# Designing a minibinder against ComFB

The starting design was a helical minibinder of 92 residues, and the prediction could not place it with confidence anywhere on its target, the late competence development protein ComFB. All structures and binding outcomes described here were computed, and none was measured.

Target sequence: MSLRDAIDNFYERLVADAIEATREQTDNADYLTDVMCVALNRLPTRYYRHSIDMMFYLADEELKDMKDKSLAAVRAARAFVSEHRRE

Starting design: SEKLAKKLVKEALKRVLKELPGSKDIKKYIDLFLRLLSDYFKENGVSFKFYEKIIKKLKKKLKERGYKQGKKLSKKPISAKEFAKIIEEVLN

Predicted starting complex, target first:
């Protein structure tokens, strides 16, 4: 078993969900990939073991805070990527 | 879809009961159930939103039955039948 397969960054899940929730008709895969990278680079890492479910074990308030931060990071990333793609 | 999500919940439950008969340890039931459910949803492309809804309902049911307080799971014993009943209630 690879060590990479035993852990994930929880913010990757939250950012992907935030992107899906805010997807626009004109979004393409390359744009959204850039958005995800930028958003993740602006968030702290939150690694966890696959055997432990962060969604279940986090306090509700902490989970909400992480979701809110992920959505804000996606919004900021969309603005940043859009501005630089049009350059 | 919601229909697929509910089917996968039932499949995860079935497998937990097969792998952990007589365990009485709610943490073992919960950890295996959630790992299976997460894997099944990922493999079948089921939305993270459905997973989140299920987890919220599960936390609520566990709190109501005295098995969860804050981040901690109670150490009081739970039967496989009682665990299955909790999961069935989450589906409703």
């Amino acid at each position: 078993m690879s060590l990479r397969d035993a852990i994930d960054n929880f913010y990757e899940r939250l950012v992907a969900d935030a992107i899906e929730a805010t997807r626009e008709q004109t979004d393409n895969a390359d744009y959204l990939t850039d958005v995800m990278c930028v958003a993740l680079n602006r968030l702290p890492t939150r690694y966890y073991r696959h055997s432990i479910d962060m969604m279940f074990y986090l306090a509700d308030e902490e989970l909400k805070d992480m979701k809110d931060k992920s959505l804000a990071a996606v919004r900021a990333a969309r603005a940043f990527v859009s501005e630089h793609r049009r350059e | 879809s919601e229909k697929l999500a509910k089917k996968l919940v039932k499949e995860a439950l079935k497998r937990v009961l097969k792998e952990l008969p007589g365990s009485k340890d709610i943490k073992k039931y919960i950890d295996l159930f959630l790992r299976l459910l997460s894997d099944y949803f990922k493999e079948n492309g089921v939305s993270f939103k459905f997973y989140e809804k299920i987890i919220k309902k599960l936390k609520k049911k566990l709190k109501e039955r005295g098995y969860k307080q804050g981040k901690k799971l109670s150490k009081k014993p739970i039967s496989a039948k009682e665990f299955a009943k909790i999961i069935e209630e989450v589906l409703n």

Each mutant was made from the best design so far, called the template, and compared with it. All changes were in the binder.

## Helices 2 and 3 and the loop beyond

The first mutant changed Leu34 to Tyr in helix 2, and it ranked lower. A branched aliphatic side chain had become a larger aromatic one, but neither design had a reliable pose to show why that mattered.

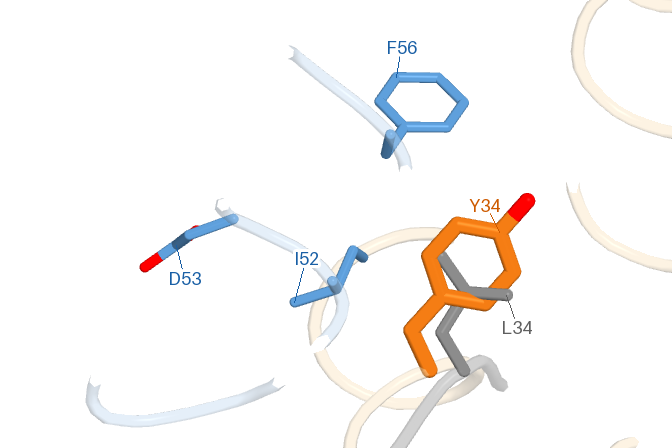
Leu34 to Tyr with target Ile52, Asp53 and Phe56, showing the old side chain in gray, the new one in orange and target residues in blue. Only one of the repeated predictions is pictured each time, with dashes for its possible hydrogen bonds; the text follows the consensus of the predictions, so the two can differ.

With Asp31 to Gln in helix 2 and Phe48 to Gln, Tyr51 to Lys and Lys59 to Phe in helix 3, computed binding went down. Helix 3 lost two rings and gained one elsewhere. The binder remained unplaced, and no single change could be blamed.

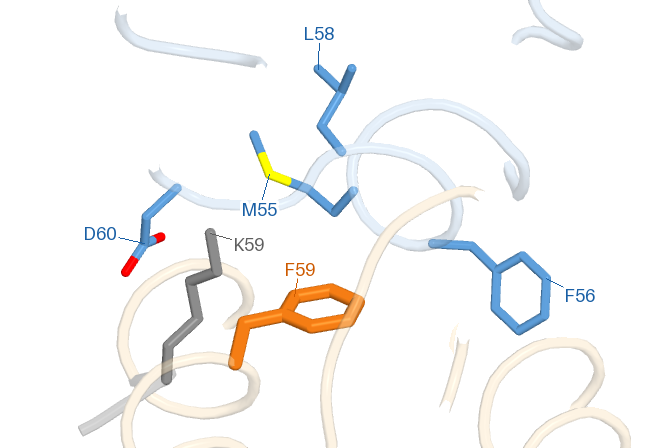
Lys59 to Phe with target Met55, Phe56, Leu58 and Asp60.

Ser38 to Asn in helix 2, Lys49 to Pro and Leu62 to Pro in helix 3, and Lys71 to Phe in the following loop together ranked lower. Proline lacks the backbone NH that helices use for hydrogen bonding, so helix 3 may have suffered, although there were no trustworthy contacts to examine.

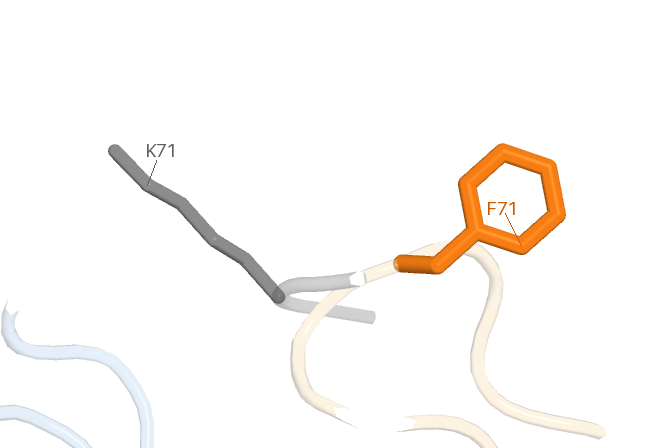
Lys71 to Phe, with the old binder laid onto the new pose and no target residue near enough to draw.

The next mutant combined Leu34 to Glu, Tyr51 to Lys, Leu58 to Tyr in helix 3 and Leu73 to Ala in the loop, and the modelled interface deteriorated. Charges replaced two largely nonpolar side chains, but the uncertain pose left the cause open.

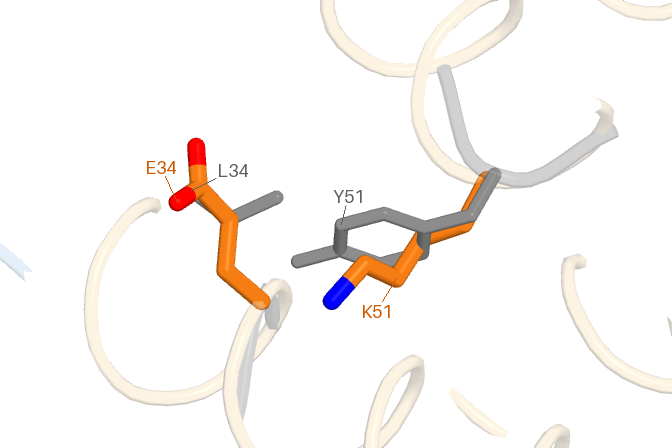
Tyr51 to Lys and Leu34 to Glu, with the old binder laid onto the new pose and no target residue within drawing range.

Computed binding also went down with Ile30 to Val and Asp31 to Asn in helix 2, Phe48 to Pro and Leu73 to Gln. The set removed hydrophobic surface and a negative charge without settling the binder on the target.

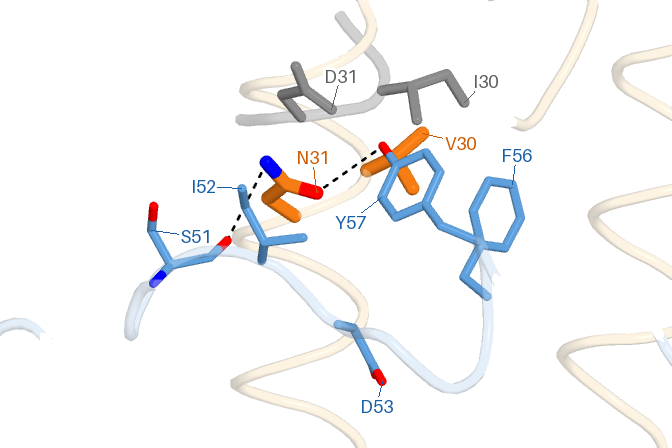
Asp31 to Asn and Ile30 to Val with target Ser51, Ile52, Asp53, Phe56 and Tyr57.

A mutant carrying Leu34 to Asn, Lys56 to Ser in helix 3, Lys68 to Met in the loop and Lys85 to Glu in helix 4 ranked lower. It was less positively charged and more polar at position 34, but no dependable pose connected either property to the result.

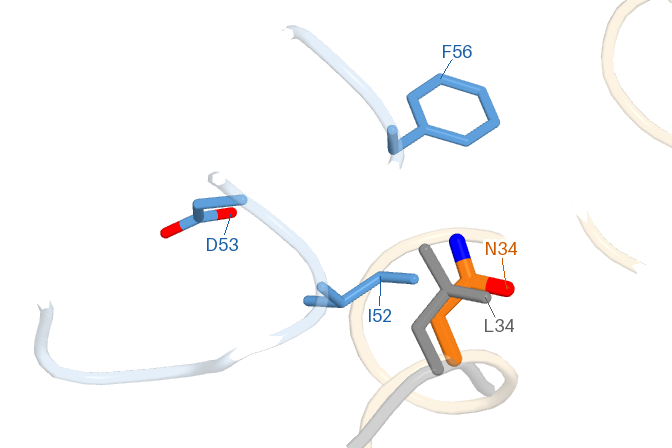
Leu34 to Asn with target Ile52, Asp53 and Phe56.

Arg35 to His in helix 2, Ile55 to Val and Lys59 to Thr in helix 3, and Lys71 to Pro made the modelled interface deteriorate. Valine and threonine suit helices less well than the residues they replaced, a possible cost that the unresolved pose could not confirm.

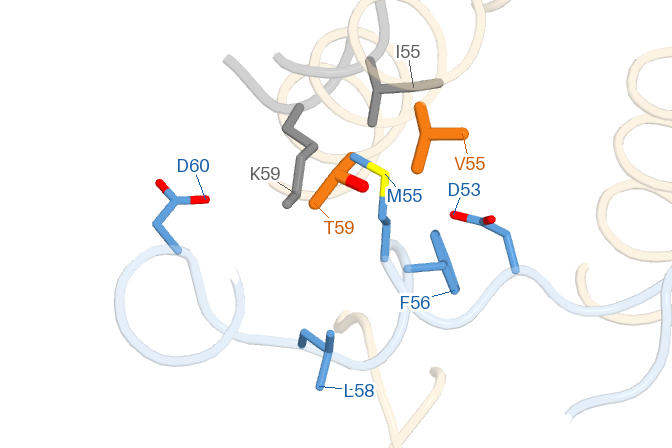
Lys59 to Thr and Ile55 to Val with target Asp53, Met55, Phe56, Leu58 and Asp60.

## Individual side chains along the binder's face

Lys27 to Glu, early in helix 2, left computed binding about the same. Reversing the charge produced no definite pose, which suggested that its sign mattered little here. The starting design remained the template.

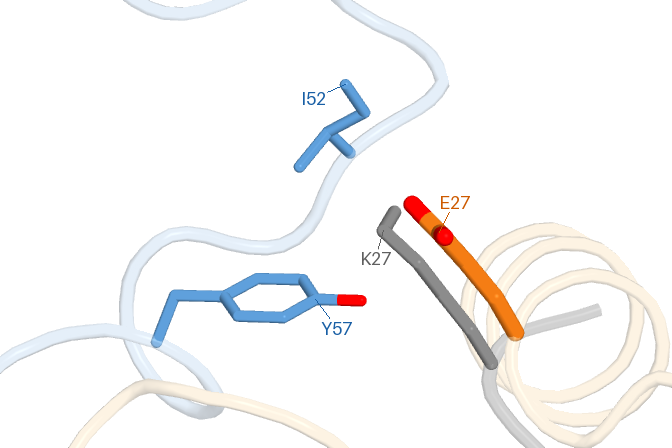
Lys27 to Glu with target Ile52 and Tyr57.

Phe48 to Arg, at the start of helix 3, ranked lower. There were no reliable contacts to compare, but this isolated change suggested that a charged, flexible side chain was a poor substitute for the nonpolar ring.

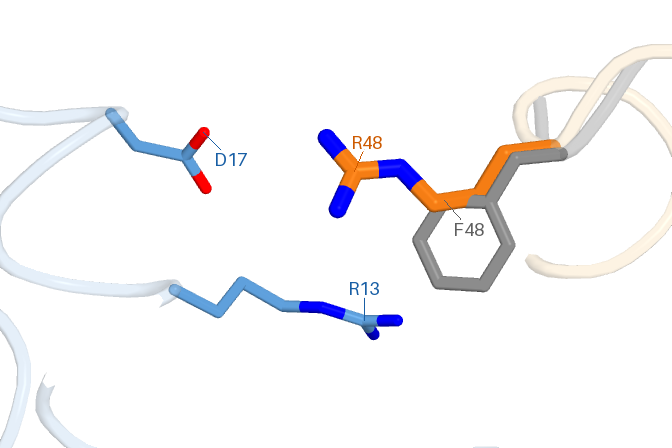
Phe48 to Arg with target Arg13 and Asp17, the old binder laid onto the new pose.

With Lys68 to Tyr, the ranking was essentially unchanged. The lysine had no established partner, and the tyrosine only grazed target Phe56, apparently too lightly to help.

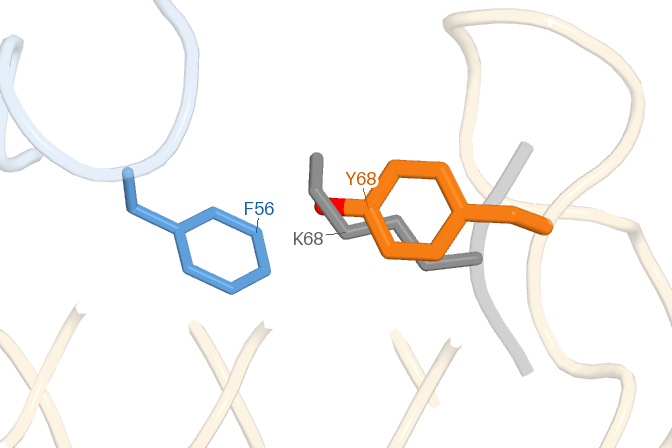
Lys68 to Tyr with target Phe56.

Lys59 to His made little difference to computed binding. Neither the long amine nor the shorter imidazole gave the binder a firm placement.

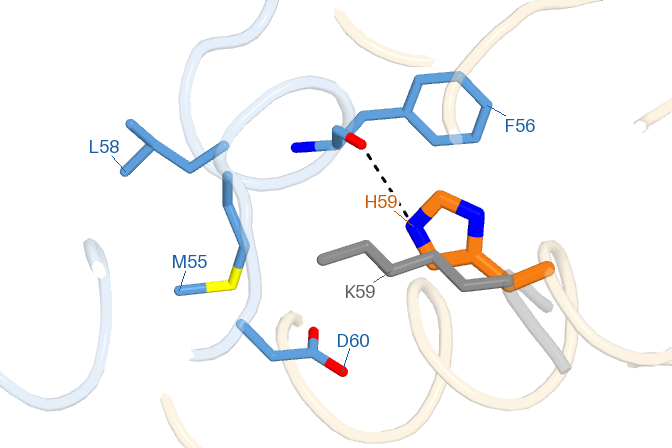
Lys59 to His with target Met55, Phe56, Leu58 and Asp60.

When Phe48 to Gln was made alone, the modelled interface deteriorated. The pose stayed uncertain, but a neutral polar residue had now fallen short as arginine had, pointing to a need for hydrophobic character at position 48.

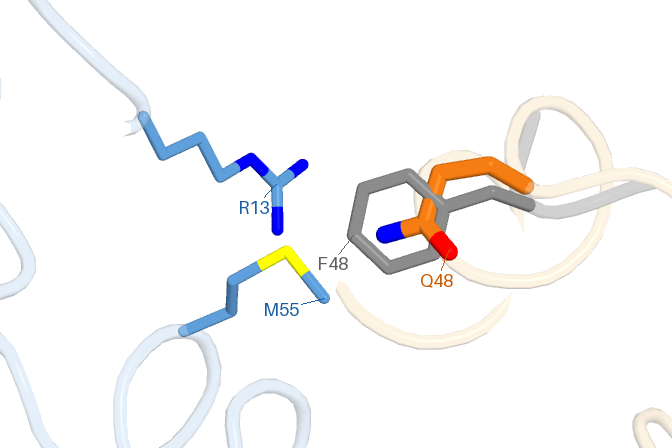
Phe48 to Gln with target Arg13 and Met55, the old binder laid onto the new pose.

Lys49 to Asn ranked about level with the template. The asparagine brushed target Asp17, where the lysine had no assignable contact, and the change was not kept.

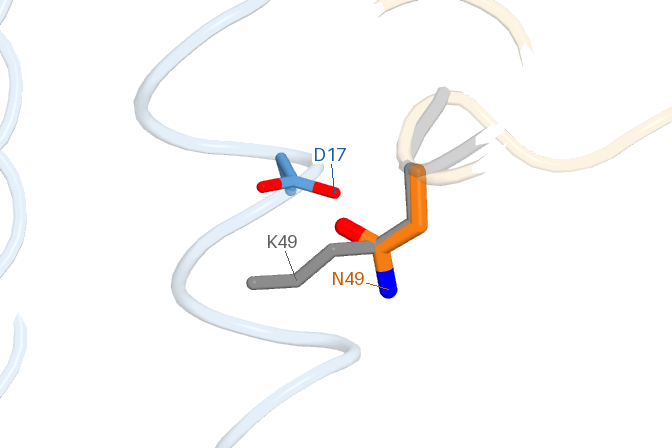
Lys49 to Asn with target Asp17.

## The start of helix 2

Lys27 to Tyr raised computed binding, and this mutant became the template. The lysine had belonged to an unplaced binder, whereas the tyrosine packed against target Ile52. A broad ring can cover an aliphatic side chain better than lysine or glutamate can, which plausibly helped to seat the helix.

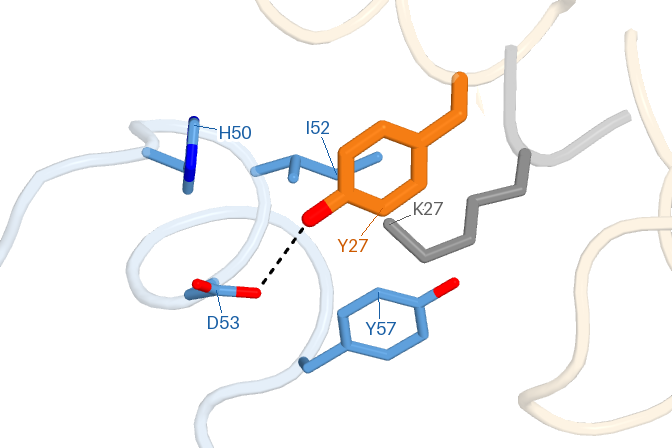
Lys27 to Tyr with target His50, Ile52, Asp53 and Tyr57.

Asp31 to Ser, one turn along, sent computed binding far down. In the template, Asp31 hydrogen-bonded to target His50 and to the backbone of target Ser51 and Ile52, while resting against that histidine and isoleucine. With serine, the pose became uncertain. A carboxylate is well suited to accepting hydrogen bonds at the start of a helix, and the short, neutral serine probably could not do the same job.

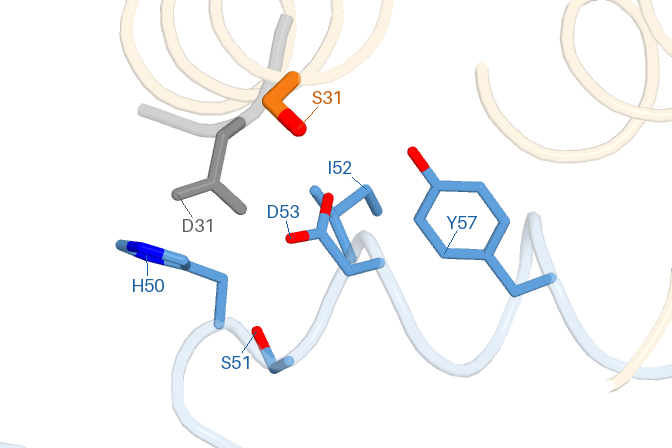
Asp31 to Ser with target His50, Ser51, Ile52, Asp53 and Tyr57.

## Helices 2 and 3 and their connecting loop

Val46 to Phe, in the connecting loop, ranked far lower. The valine had made only a glancing contact with target Arg13, yet the mutant lost its defined pose. That contact did not explain so large a drop, though the bulky ring may have distorted the loop.

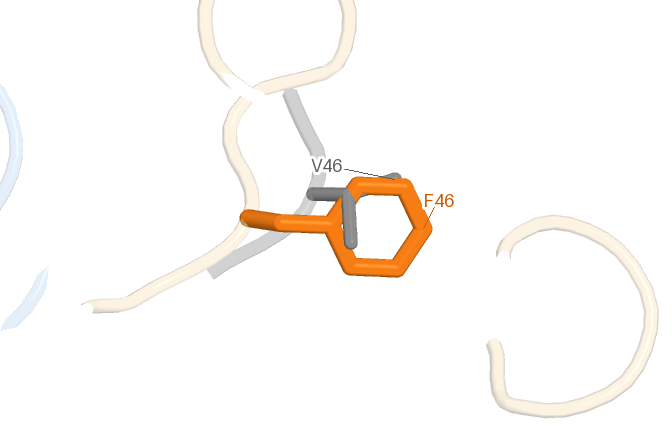
Val46 to Phe, with the mutant laid onto the template's pose and no target residue close enough to draw.

The modelled interface deteriorated sharply with Tyr27 to Lys, Asp31 to Asn, Phe48 to Ser and Ile55 to Leu. Besides the helix 2 contacts just described, the template had Phe48 lying against target Phe10, Arg13, Leu14, Asp17 and Met55, with its backbone hydrogen-bonded to that aspartate. Binder Ile55 also packed on target Met55. The mutant could no longer be placed reliably. Undoing Tyr27 and removing the ring at 48 were both likely costs, but their shares could not be separated.

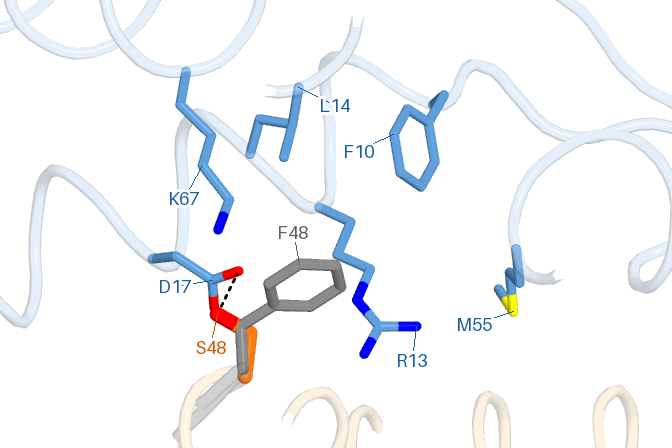
Phe48 to Ser with target Phe10, Arg13, Leu14, Asp17, Met55 and Lys67.

Ile30 to Leu, Leu34 to Ile, Phe48 to Ile and Tyr51 to Glu together improved the modelled interface greatly, and all were kept. Leu30 held on to target Phe56 but gave up the contact Ile30 had made with target Ile52. Ile34 kept the leucine's packing on target Ser51 and Ile52 and extended it to target Met55 and Phe56. Ile48 preserved the phenylalanine's contacts except that with target Leu14, so this position did not require a ring. Glu51 still lay against target Met55, as the tyrosine had, and added a salt bridge to target Arg13.

Unchanged residues shifted too. Binder Lys42 gained a salt bridge to target Asp8, binder Ser47 a hydrogen bond to target Asp17, and binder Ile55 a contact with target Phe56. Asp31 lost its contacts with target His50 and its bond to the target Ser51 backbone, so those were not essential in this arrangement. Wider hydrophobic coverage and better charge pairing may explain the gain, but no change was isolated.

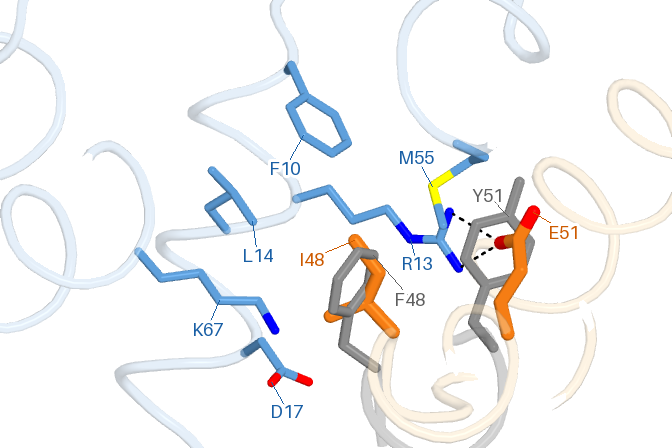
Phe48 to Ile and Tyr51 to Glu with target Phe10, Arg13, Leu14, Asp17, Met55 and Lys67.

This mutant was the best design overall. It carried Tyr27, Leu30, Ile34, Ile48 and Glu51, ranked far higher than the start, and had a confidently predicted interface.

Final design: SEKLAKKLVKEALKRVLKELPGSKDIYKYLDLFIRLLSDYFKENGVSIKFEEKIIKKLKKKLKERGYKQGKKLSKKPISAKEFAKIIEEVLN

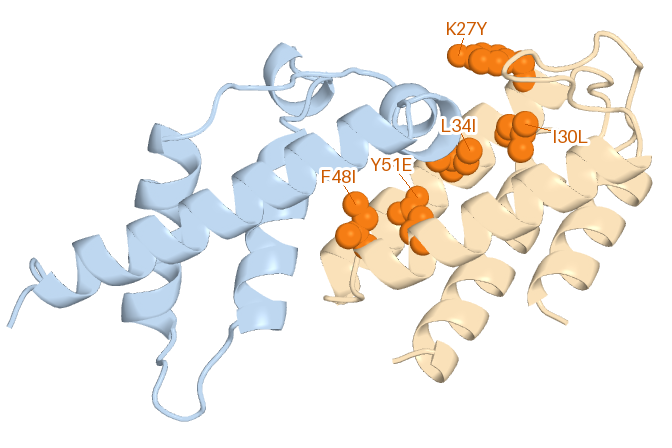
The final complex, with the target in pale blue, the binder in pale orange and side chains that differ from the start as orange spheres.

## What ComFB wants from a binder

The predictions favored nonpolar cover for target Ile52, Met55 and Phe56. On the binder, that meant tyrosine at 27, the only gain traced to a single change, and aliphatic residues at 30, 34 and 55. Binder Lys59, Leu62, Lys68 and Leu73 also packed around target Phe56, with Lys59 hydrogen-bonding to its backbone. Position 48 favored a hydrophobic residue against target Phe10, Arg13 and Met55.

Complementary polar groups bordered this core in the final model. Binder Glu51 and Ser38 met target Arg13, binder Lys42 paired with target Asp8, and binder Ser47 and the backbone of Ile48 bonded to target Asp17. Binder Glu52 paired with target Lys67 while resting on target Leu63. These contacts were not tested individually.

The predictions argued against polar or charged residues at binder position 48, tyrosine at 34, phenylalanine at 46 and, at least in the earlier pose, serine at 31. Polar residues at 34 and prolines in helix 3 also appeared only in lower-ranked mutants, though always alongside other changes.